# Nanobody mutations against a CAP domain-containing protein

The target is a CAP domain-containing protein from Eubacterium.

Target sequence: MFYFLSRVRTTECDELFSYTRPDGTSYFTAFKQAGIDDWTRRAENLAEDYDTPAEVVNAWMKSPTHKANIMNGEFEYIGIGCVKVGEHIYWTQEFLTR

Starting nanobody binder, numbered sequentially: QVQLQESGGGLVQAGGSLRLSCAVSGITVSSNTMYWYRQAPGKQRELVAIIARDGLTLYADSAKGRFTISRDNTKNTVYLQMDNLKPEDTAVYYCNALRRIDQYWGQGTQVTVSS

Modelled complex:
């Protein structure tokens, strides 16, 4: 179930690499579409064009806003997505607390 | 180093038009998603328009039909054409880019629409 959310958001990044979805809505509308509507908090980290999981996590950890999501002990669940399309690699983290 | 510099703001009467420019260095406007945001006094910064690397454009409801985002790849510049301006459009307008993991912001340009 949470894998669908990560796959949807990561796949959309090829059309529009943004926290705004290609339909003009915010990234968090994907949670509802994936059948996840019982959260009290949620977050998303995006990245493009890192070759490995270690490289992308290291880059996020150097960024205060992204690191805050990773280090937030209130988040109970994390989803990770990775999709390569042509020359681009897209990475997502999805964070949830009920 | 990435730099975004907005210009073209000013005072305009309601119904008027302005064209904002964002001169970009350090990244290529055609290779990155580019944004216009605005922030009115006492309000949160809000999205106005997006242009994707392939040229797809998206607009906030408040901007649809009145504002047009565009770019000139040879000048590495992003534009916001604002027509039929309303007092509610009064805000500081910011150019923004998202690249790899980072967002880059300009200093903003003030737009004031008098009634």

All structures, and all judgments of whether a mutation strengthens, weakens or maintains binding, are computed rather than measured.

## 1. p.Ile101Val

With p.Ile101Val in CDR3, the candidate likely binds on par with the starting design, which remains the incumbent. Valine loses a backbone hydrogen bond to target His66 but, like isoleucine, packs against target Ala47, Tyr50, Ala59 and Trp60. This hydrophobic site appears to accept either branched side chain.

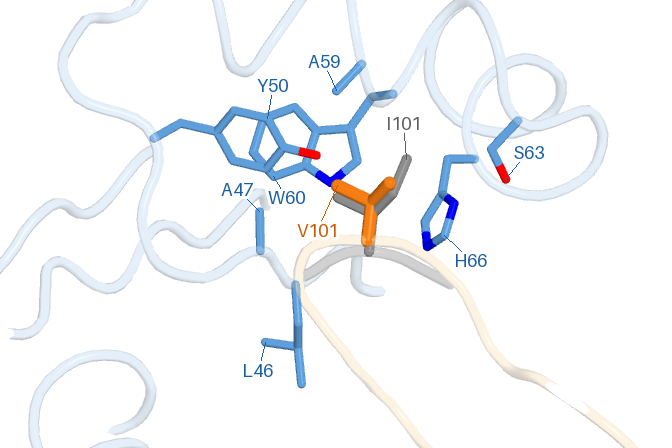
The p.Ile101Val site near target Ala47, Tyr50, Ala59, Trp60 and His66, with the old side chain gray, the new one orange and target residues blue. In every panel, a dashed line is a polar contact in that particular model; only those that persist from model to model count as bonds in the text.

## 2. p.Leu98Pro and p.Arg99Lys

The CDR3 pair p.Leu98Pro and p.Arg99Lys seems to hurt predicted binding and is dropped. Residue 98 still packs against target Phe17, and residue 99 still only grazes target Glu48, so the contacts offer no explanation. Proline may constrain the loop unfavorably, but its effect is not isolated.

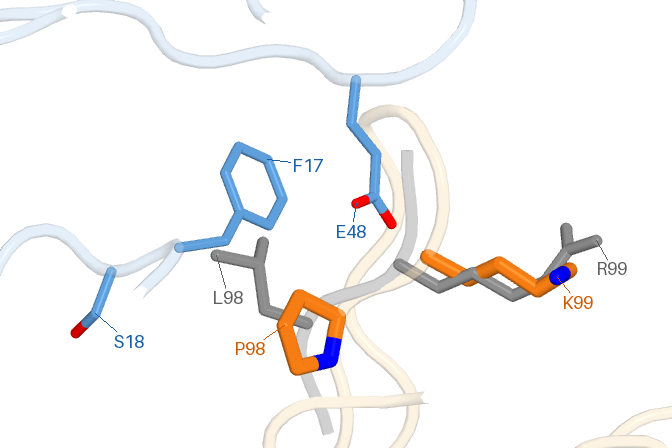
The p.Leu98Pro and p.Arg99Lys sites with target Phe17, Ser18 and Glu48.

## 3. p.Leu56Phe

In CDR2, p.Leu56Phe probably improves predicted binding, and this candidate becomes the incumbent. Leucine makes marginal contact with target Glu15, and phenylalanine makes equally marginal contact with target Pro22. An aromatic ring can pair well with proline, but so light a touch does not account for the gain.

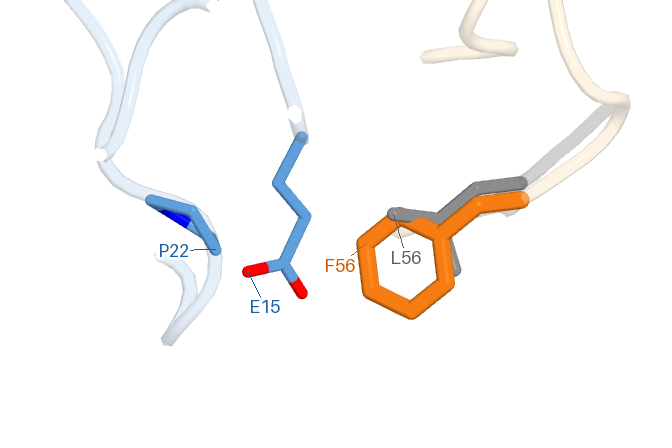
The p.Leu56Phe site with target Glu15 and Pro22.

## 4. p.Arg100Gly

Modelling p.Arg100Gly in CDR3 suggests poorer binding, so arginine stays. Glycine preserves the main-chain hydrogen bonds to Glu48 in a target strand. It loses arginine's hydrogen bond to the backbone of target Asp49 and its packing against target Tyr50, which implies that the long side chain adds to the backbone pairing.

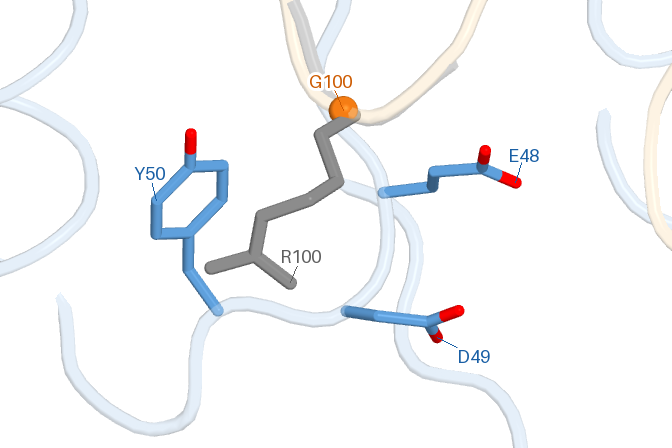
The p.Arg100Gly site with target Glu48, Asp49 and Tyr50.

## 5. p.Arg53Asn

The candidate carrying p.Arg53Asn in CDR2 is likely a much poorer binder than the incumbent and is rejected. Arginine forms a salt bridge with target Glu48, whereas the shorter, neutral asparagine holds no stable contact. A new hydrogen bond from binder Tyr35 to the backbone of target Phe17 does not compensate. Positive charge within reach of Glu48 appears important.

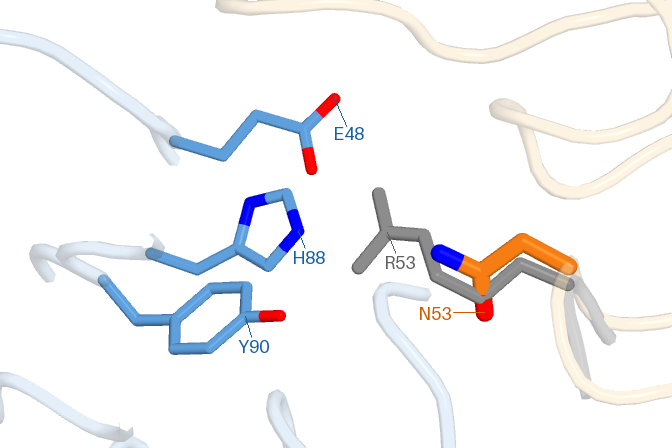
The p.Arg53Asn site with target Glu48, His88 and Tyr90.

## 6. p.Ala52Arg, p.Leu98Thr and p.Arg100Ile

Together, p.Ala52Arg in CDR2 and p.Leu98Thr and p.Arg100Ile in CDR3 seem to hurt predicted binding severely, and the incumbent stands. No reliable binding arrangement emerges, so new contacts cannot be assigned. The mutations put a bulky residue beside target Glu15 and Leu16, shorten the side chain on target Phe17, and remove the arginine that engages target Asp49 and Tyr50. Any could contribute.

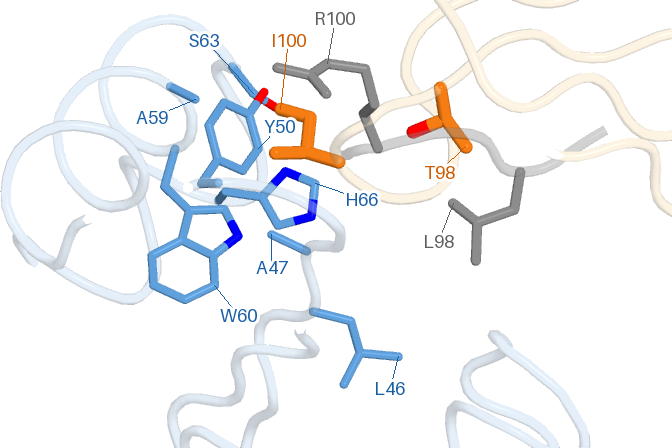
Close-up of p.Arg100Ile and p.Leu98Thr, with target Ala47, Tyr50, Trp60 and His66 among the residues drawn.

## 7. p.Thr33Ser and p.Leu98Thr

Combining p.Thr33Ser in CDR1 with p.Leu98Thr in CDR3 probably impairs predicted binding, and neither is kept. Serine retains threonine's hydrogen bond to the backbone of target Phe17, and binder Tyr35 adds another. Thr98, however, only brushes target Phe17 and Glu48, where leucine packed against Phe17. Lost hydrophobic packing is a plausible cause, although the mutations are not separated.

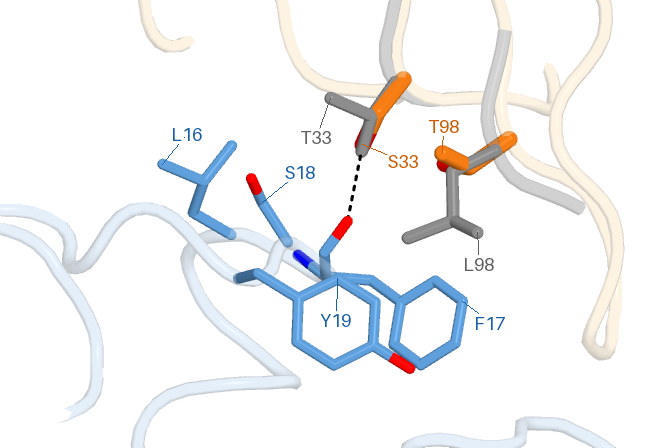
The p.Leu98Thr and p.Thr33Ser sites with target Leu16, Phe17, Ser18 and Tyr19.

## 8. p.Ala52Gly and p.Ile101Val

Modelling p.Ala52Gly in CDR2 with p.Ile101Val in CDR3 suggests better binding, and both enter the incumbent. Val101 keeps isoleucine's hydrophobic contacts. Residue 52 goes from grazing target Glu15 and Leu16 to grazing only Leu16, while binder Phe56 now packs against both. Because p.Ile101Val alone was neutral earlier, glycine is the likelier contributor, perhaps by letting CDR2 settle closer.

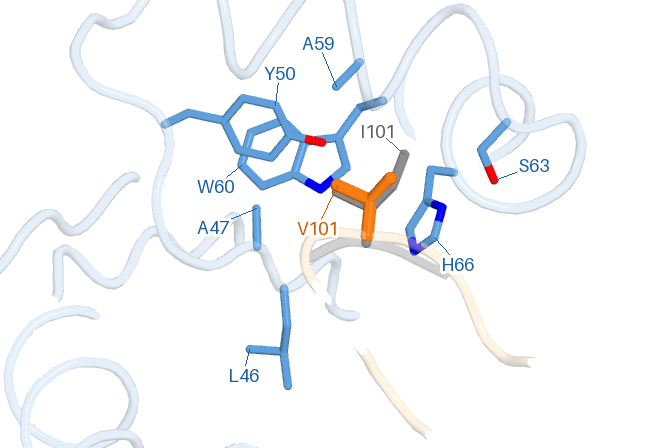
The p.Ile101Val site with target Ala47, Tyr50, Ala59 and Trp60.

## 9. p.Phe56Asn

With p.Phe56Asn in CDR2, the candidate is likely a poorer binder than the incumbent, which keeps its phenylalanine. The ring packs against target Glu15, Leu16 and Pro22, but asparagine retains only a faint contact with Glu15. A short polar side chain seems unable to span this patch.

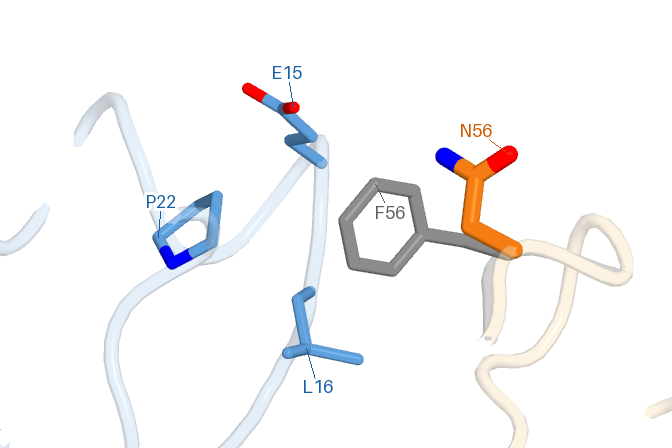
The p.Phe56Asn site with target Glu15, Leu16 and Pro22.

## 10. p.Ser31Lys and p.Asp54Arg

The pairing of p.Ser31Lys in CDR1 with p.Asp54Arg in CDR2 seems to do nothing for predicted binding and is not adopted. Residue 31 has no lasting target contact in either form. Asp54 lies at the fringe of target Glu15, whereas Arg54 forms a salt bridge with target Asp14 and a hydrogen bond to its backbone. The charge suits this acidic helix, but exposed salt bridges often yield little because water competes for both partners.

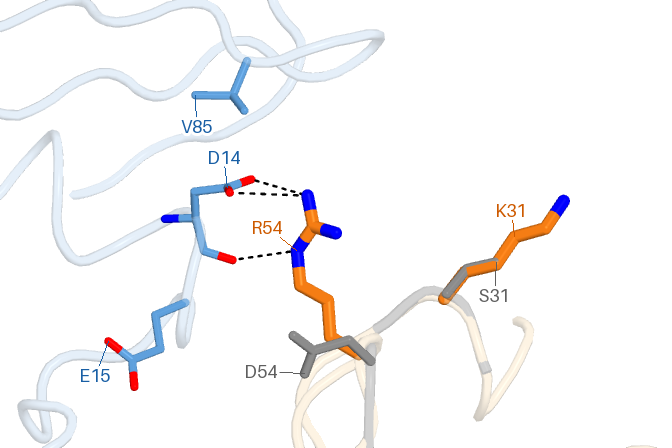
The p.Asp54Arg and p.Ser31Lys sites with target Asp14, Glu15 and Val85.

## 11. p.Asp54Arg and p.Arg99Lys

Introducing p.Asp54Arg in CDR2 with p.Arg99Lys in CDR3 probably makes no difference to predicted binding, and the incumbent is unchanged. Arg54 makes the same bonds to target Asp14 and also packs against it. Lys99, like arginine, only skims target Glu48. Its apparent tolerance here points toward proline as the liability in candidate 2.

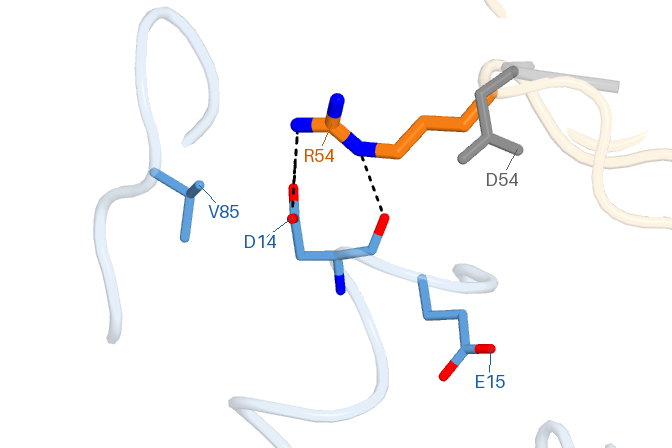
The p.Asp54Arg site with target Asp14, Glu15 and Val85.

## 12. p.Ile50Asn

Modelling p.Ile50Asn in CDR2 suggests far poorer binding, so isoleucine is retained. Isoleucine packs against Leu16 and Thr20 in a target loop, while asparagine reaches only Leu16. Binder Tyr35 trades its hydrogen bond to target Ser18 for packing on Leu16 and Ser18 and a bond to the Phe17 backbone. Binder Thr33 loses its bond to that backbone, and binder Phe56 leaves target Glu15. A polar amide here appears to unsettle the surrounding interface.

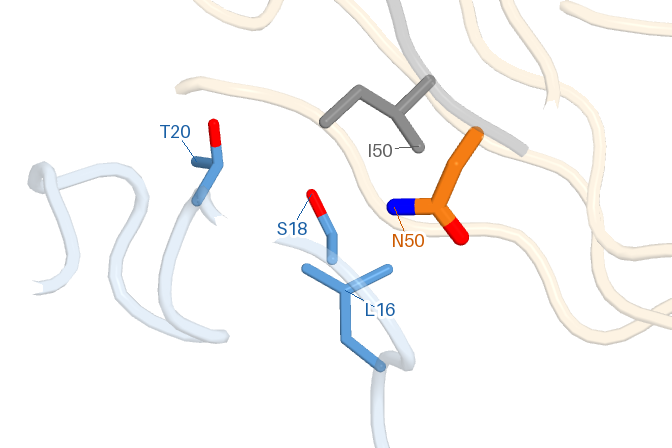
The p.Ile50Asn site with target Leu16, Ser18 and Thr20.

## 13. p.Thr57Ile

The candidate with p.Thr57Ile in CDR2 likely binds on par with the incumbent and is not carried forward. Neither side chain makes sustained contact with the target, so the added hydrophobic surface presumably has no partner.

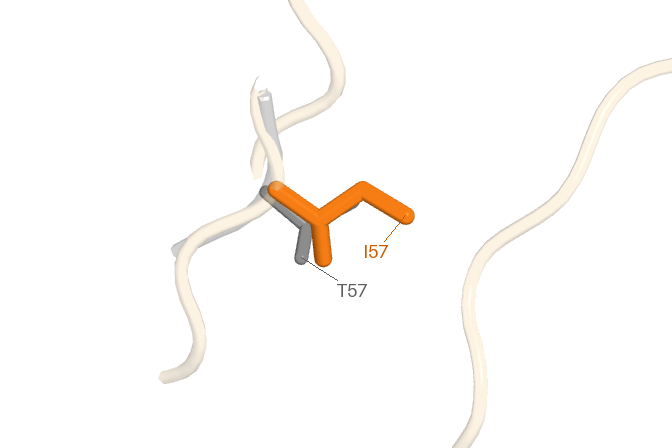
The p.Thr57Ile site, with no target residue near enough to be drawn.

## 14. p.Arg53Lys and p.Arg100Gln

The double mutation p.Arg53Lys in CDR2 and p.Arg100Gln in CDR3 seems to hurt predicted binding, and both arginines stay. Lys53 preserves the salt bridge to target Glu48 but loses packing against target His88. Gln100 keeps the main-chain bonds to Glu48 and the packing on target Tyr50, but not the bond to the target Asp49 backbone. Binder Phe56 also loses its packing on target Glu15. Arginine's broad guanidinium group may matter at either position or both.

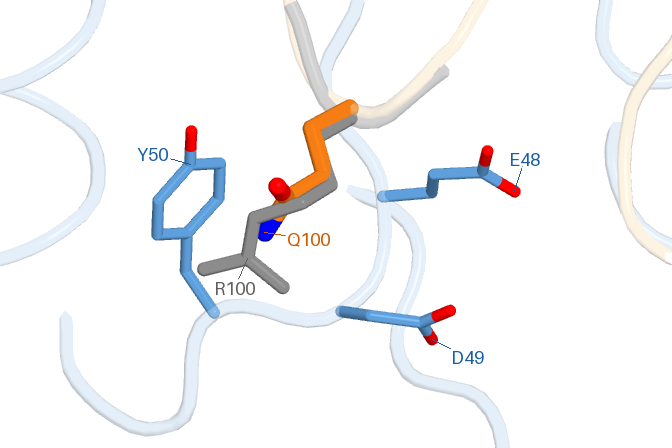
The p.Arg100Gln site with target Glu48, Asp49 and Tyr50.

## 15. p.Phe56Thr, p.Arg100Gly and p.Val101Gly

In combination, p.Phe56Thr in CDR2 and p.Arg100Gly and p.Val101Gly in CDR3 probably impair predicted binding severely, and the candidate is discarded. The binder cannot be placed on the target with confidence. The replaced side chains covered target Glu15, Leu16 and Pro22 as well as the site around target Tyr50 and Trp60. Adjacent glycines may also loosen CDR3. Of the three mutations, only p.Arg100Gly has been shown to be unfavorable alone.

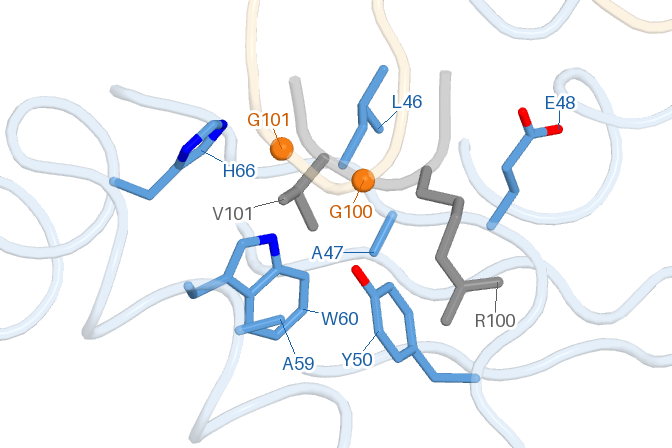
The p.Arg100Gly and p.Val101Gly sites, overlaid on the earlier design's pose, with target Ala47, Glu48, Tyr50 and Trp60.

## 16. p.Tyr35Phe, p.Ile50Leu and p.Val101Ile

Modelling p.Tyr35Phe in CDR1, p.Ile50Leu in CDR2 and p.Val101Ile in CDR3 suggests poorer binding, and none is kept. Lacking a hydroxyl, Phe35 packs against target Ser18 instead of hydrogen bonding to it. Leu50 keeps target Leu16 but loses Thr20, and binder Phe56 loses target Glu15. Hydrogen bonds gained from the Ile101 backbone to target His66 and from binder Arg53 to target Tyr90 do not compensate. Since residue 101 earlier accepted either side chain, positions 35 and 50 are the likelier causes.

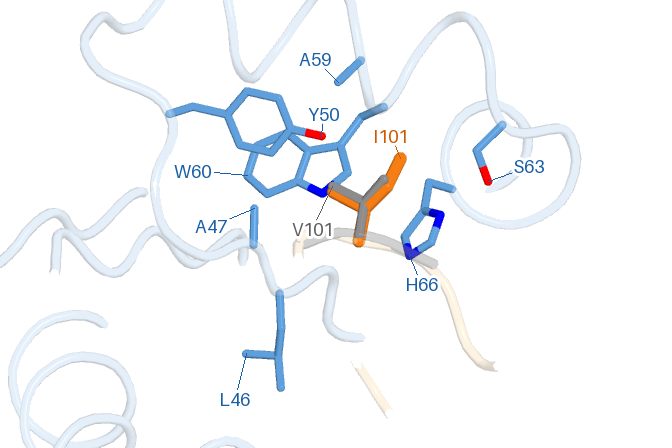
The p.Val101Ile site with target Ala47, Tyr50, Ala59, Trp60 and His66.

## 17. p.Thr28Ile, p.Asp54Arg and p.Phe56Lys

With p.Thr28Ile in CDR1 and p.Asp54Arg and p.Phe56Lys in CDR2, the candidate is likely a better binder than the incumbent and replaces it. Residue 28 has no persistent target contact before or after. Arg54 again engages target Asp14, and binder Arg53 gains a hydrogen bond to target Tyr90.

Lys56 gives up phenylalanine's packing on target Glu15 and Leu16 but forms a salt bridge with Glu15. It also packs against target Pro22 and hydrogen bonds to its backbone. Because candidates 10 and 11 were neutral with Arg54, lysine's reach and charge plausibly matter, perhaps jointly with that arginine, though no mutation is isolated.

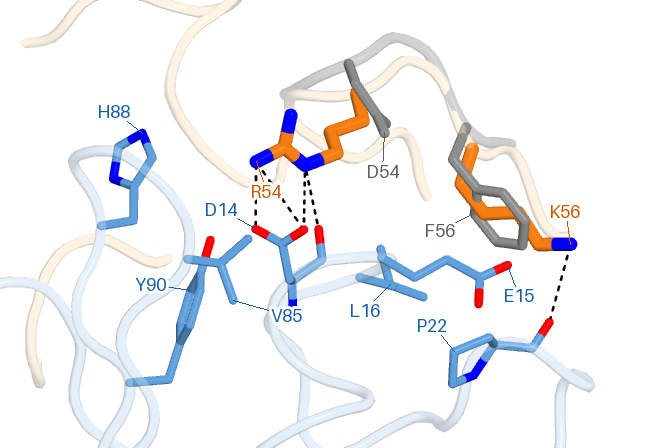
The p.Phe56Lys and p.Asp54Arg sites with target Asp14, Glu15, Leu16 and Pro22.

## 18. p.Tyr35Ser, p.Gly52Ser and p.Leu58Lys

The set of p.Tyr35Ser in CDR1 and p.Gly52Ser and p.Leu58Lys in CDR2 seems to hurt predicted binding and is not adopted. The short Ser35 loses tyrosine's hydrogen bond to target Ser18. Ser52 adds a bond to the target Glu15 backbone and packs on target Leu16. Lys58 trades leucine's packing on Leu16 for target Asp23, keeps target Pro22 and Gly24, and bonds to the Pro22 backbone.

Binder Lys56 loses its own bond to that backbone while gaining packing on Glu15, and framework Leu47 of the binder packs on target Thr20. The losses may outweigh these gains, but the mutations cannot be judged individually.

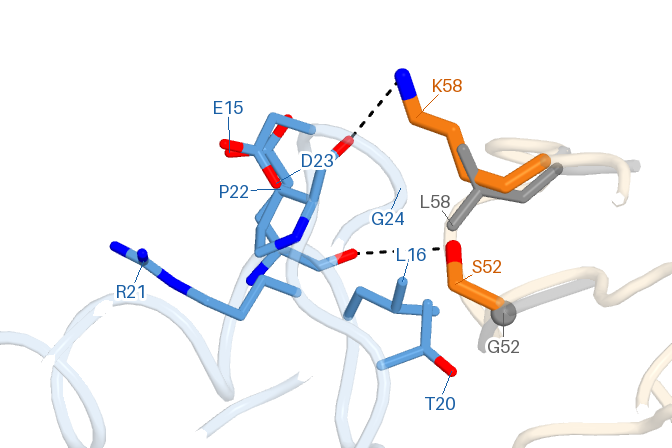
The p.Leu58Lys and p.Gly52Ser sites with target Glu15, Leu16, Pro22, Asp23 and Gly24.

## Final design and target preferences

Candidate 17 is the best design overall, with a confidently modelled interface and far better predicted binding than the start. It carries p.Thr28Ile, p.Ala52Gly, p.Asp54Arg, p.Leu56Lys (by way of phenylalanine) and p.Ile101Val.

Final sequence: QVQLQESGGGLVQAGGSLRLSCAVSGIIVSSNTMYWYRQAPGKQRELVAIIGRRGKTLYADSAKGRFTISRDNTKNTVYLQMDNLKPEDTAVYYCNALRRVDQYWGQGTQVTVSS

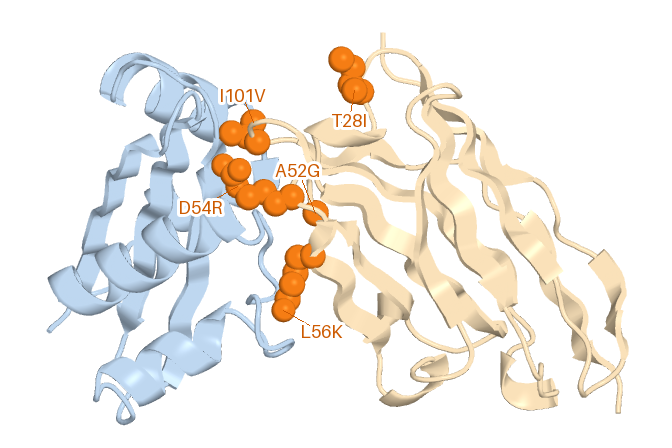
The final complex, with the target pale blue, the binder pale orange and side chains that differ from the start as orange spheres.

The predictions favor long, positively charged CDR2 side chains facing the target's acidic residues. Binder Arg53, paired with target Glu48, has the clearest support. Binder Arg54 and Lys56 complement target Asp14 and Glu15, although their benefit appears only in combination. Binder Arg100 is favored where CDR3 meets target Glu48, Asp49 and Tyr50.

Along the target loop from Leu16 to Gly24, the predictions favor binder Ile50 against Thr20 and, less directly, Leu98 against Phe17, Leu58 against Leu16 and Pro22, and the Tyr35 hydroxyl at Ser18. Binder Thr33 bonds to the loop's backbone, and glycine appears to suit binder position 52. Valine or isoleucine at binder position 101 fills the hydrophobic site beside target Tyr50 and Trp60.

The predictions disfavor asparagine at binder positions 50, 53 and 56, glycine at 100, and shrinking several contact residues at once. Mutations at binder positions 31, 57 and 99, which make little or no contact, show no predicted benefit.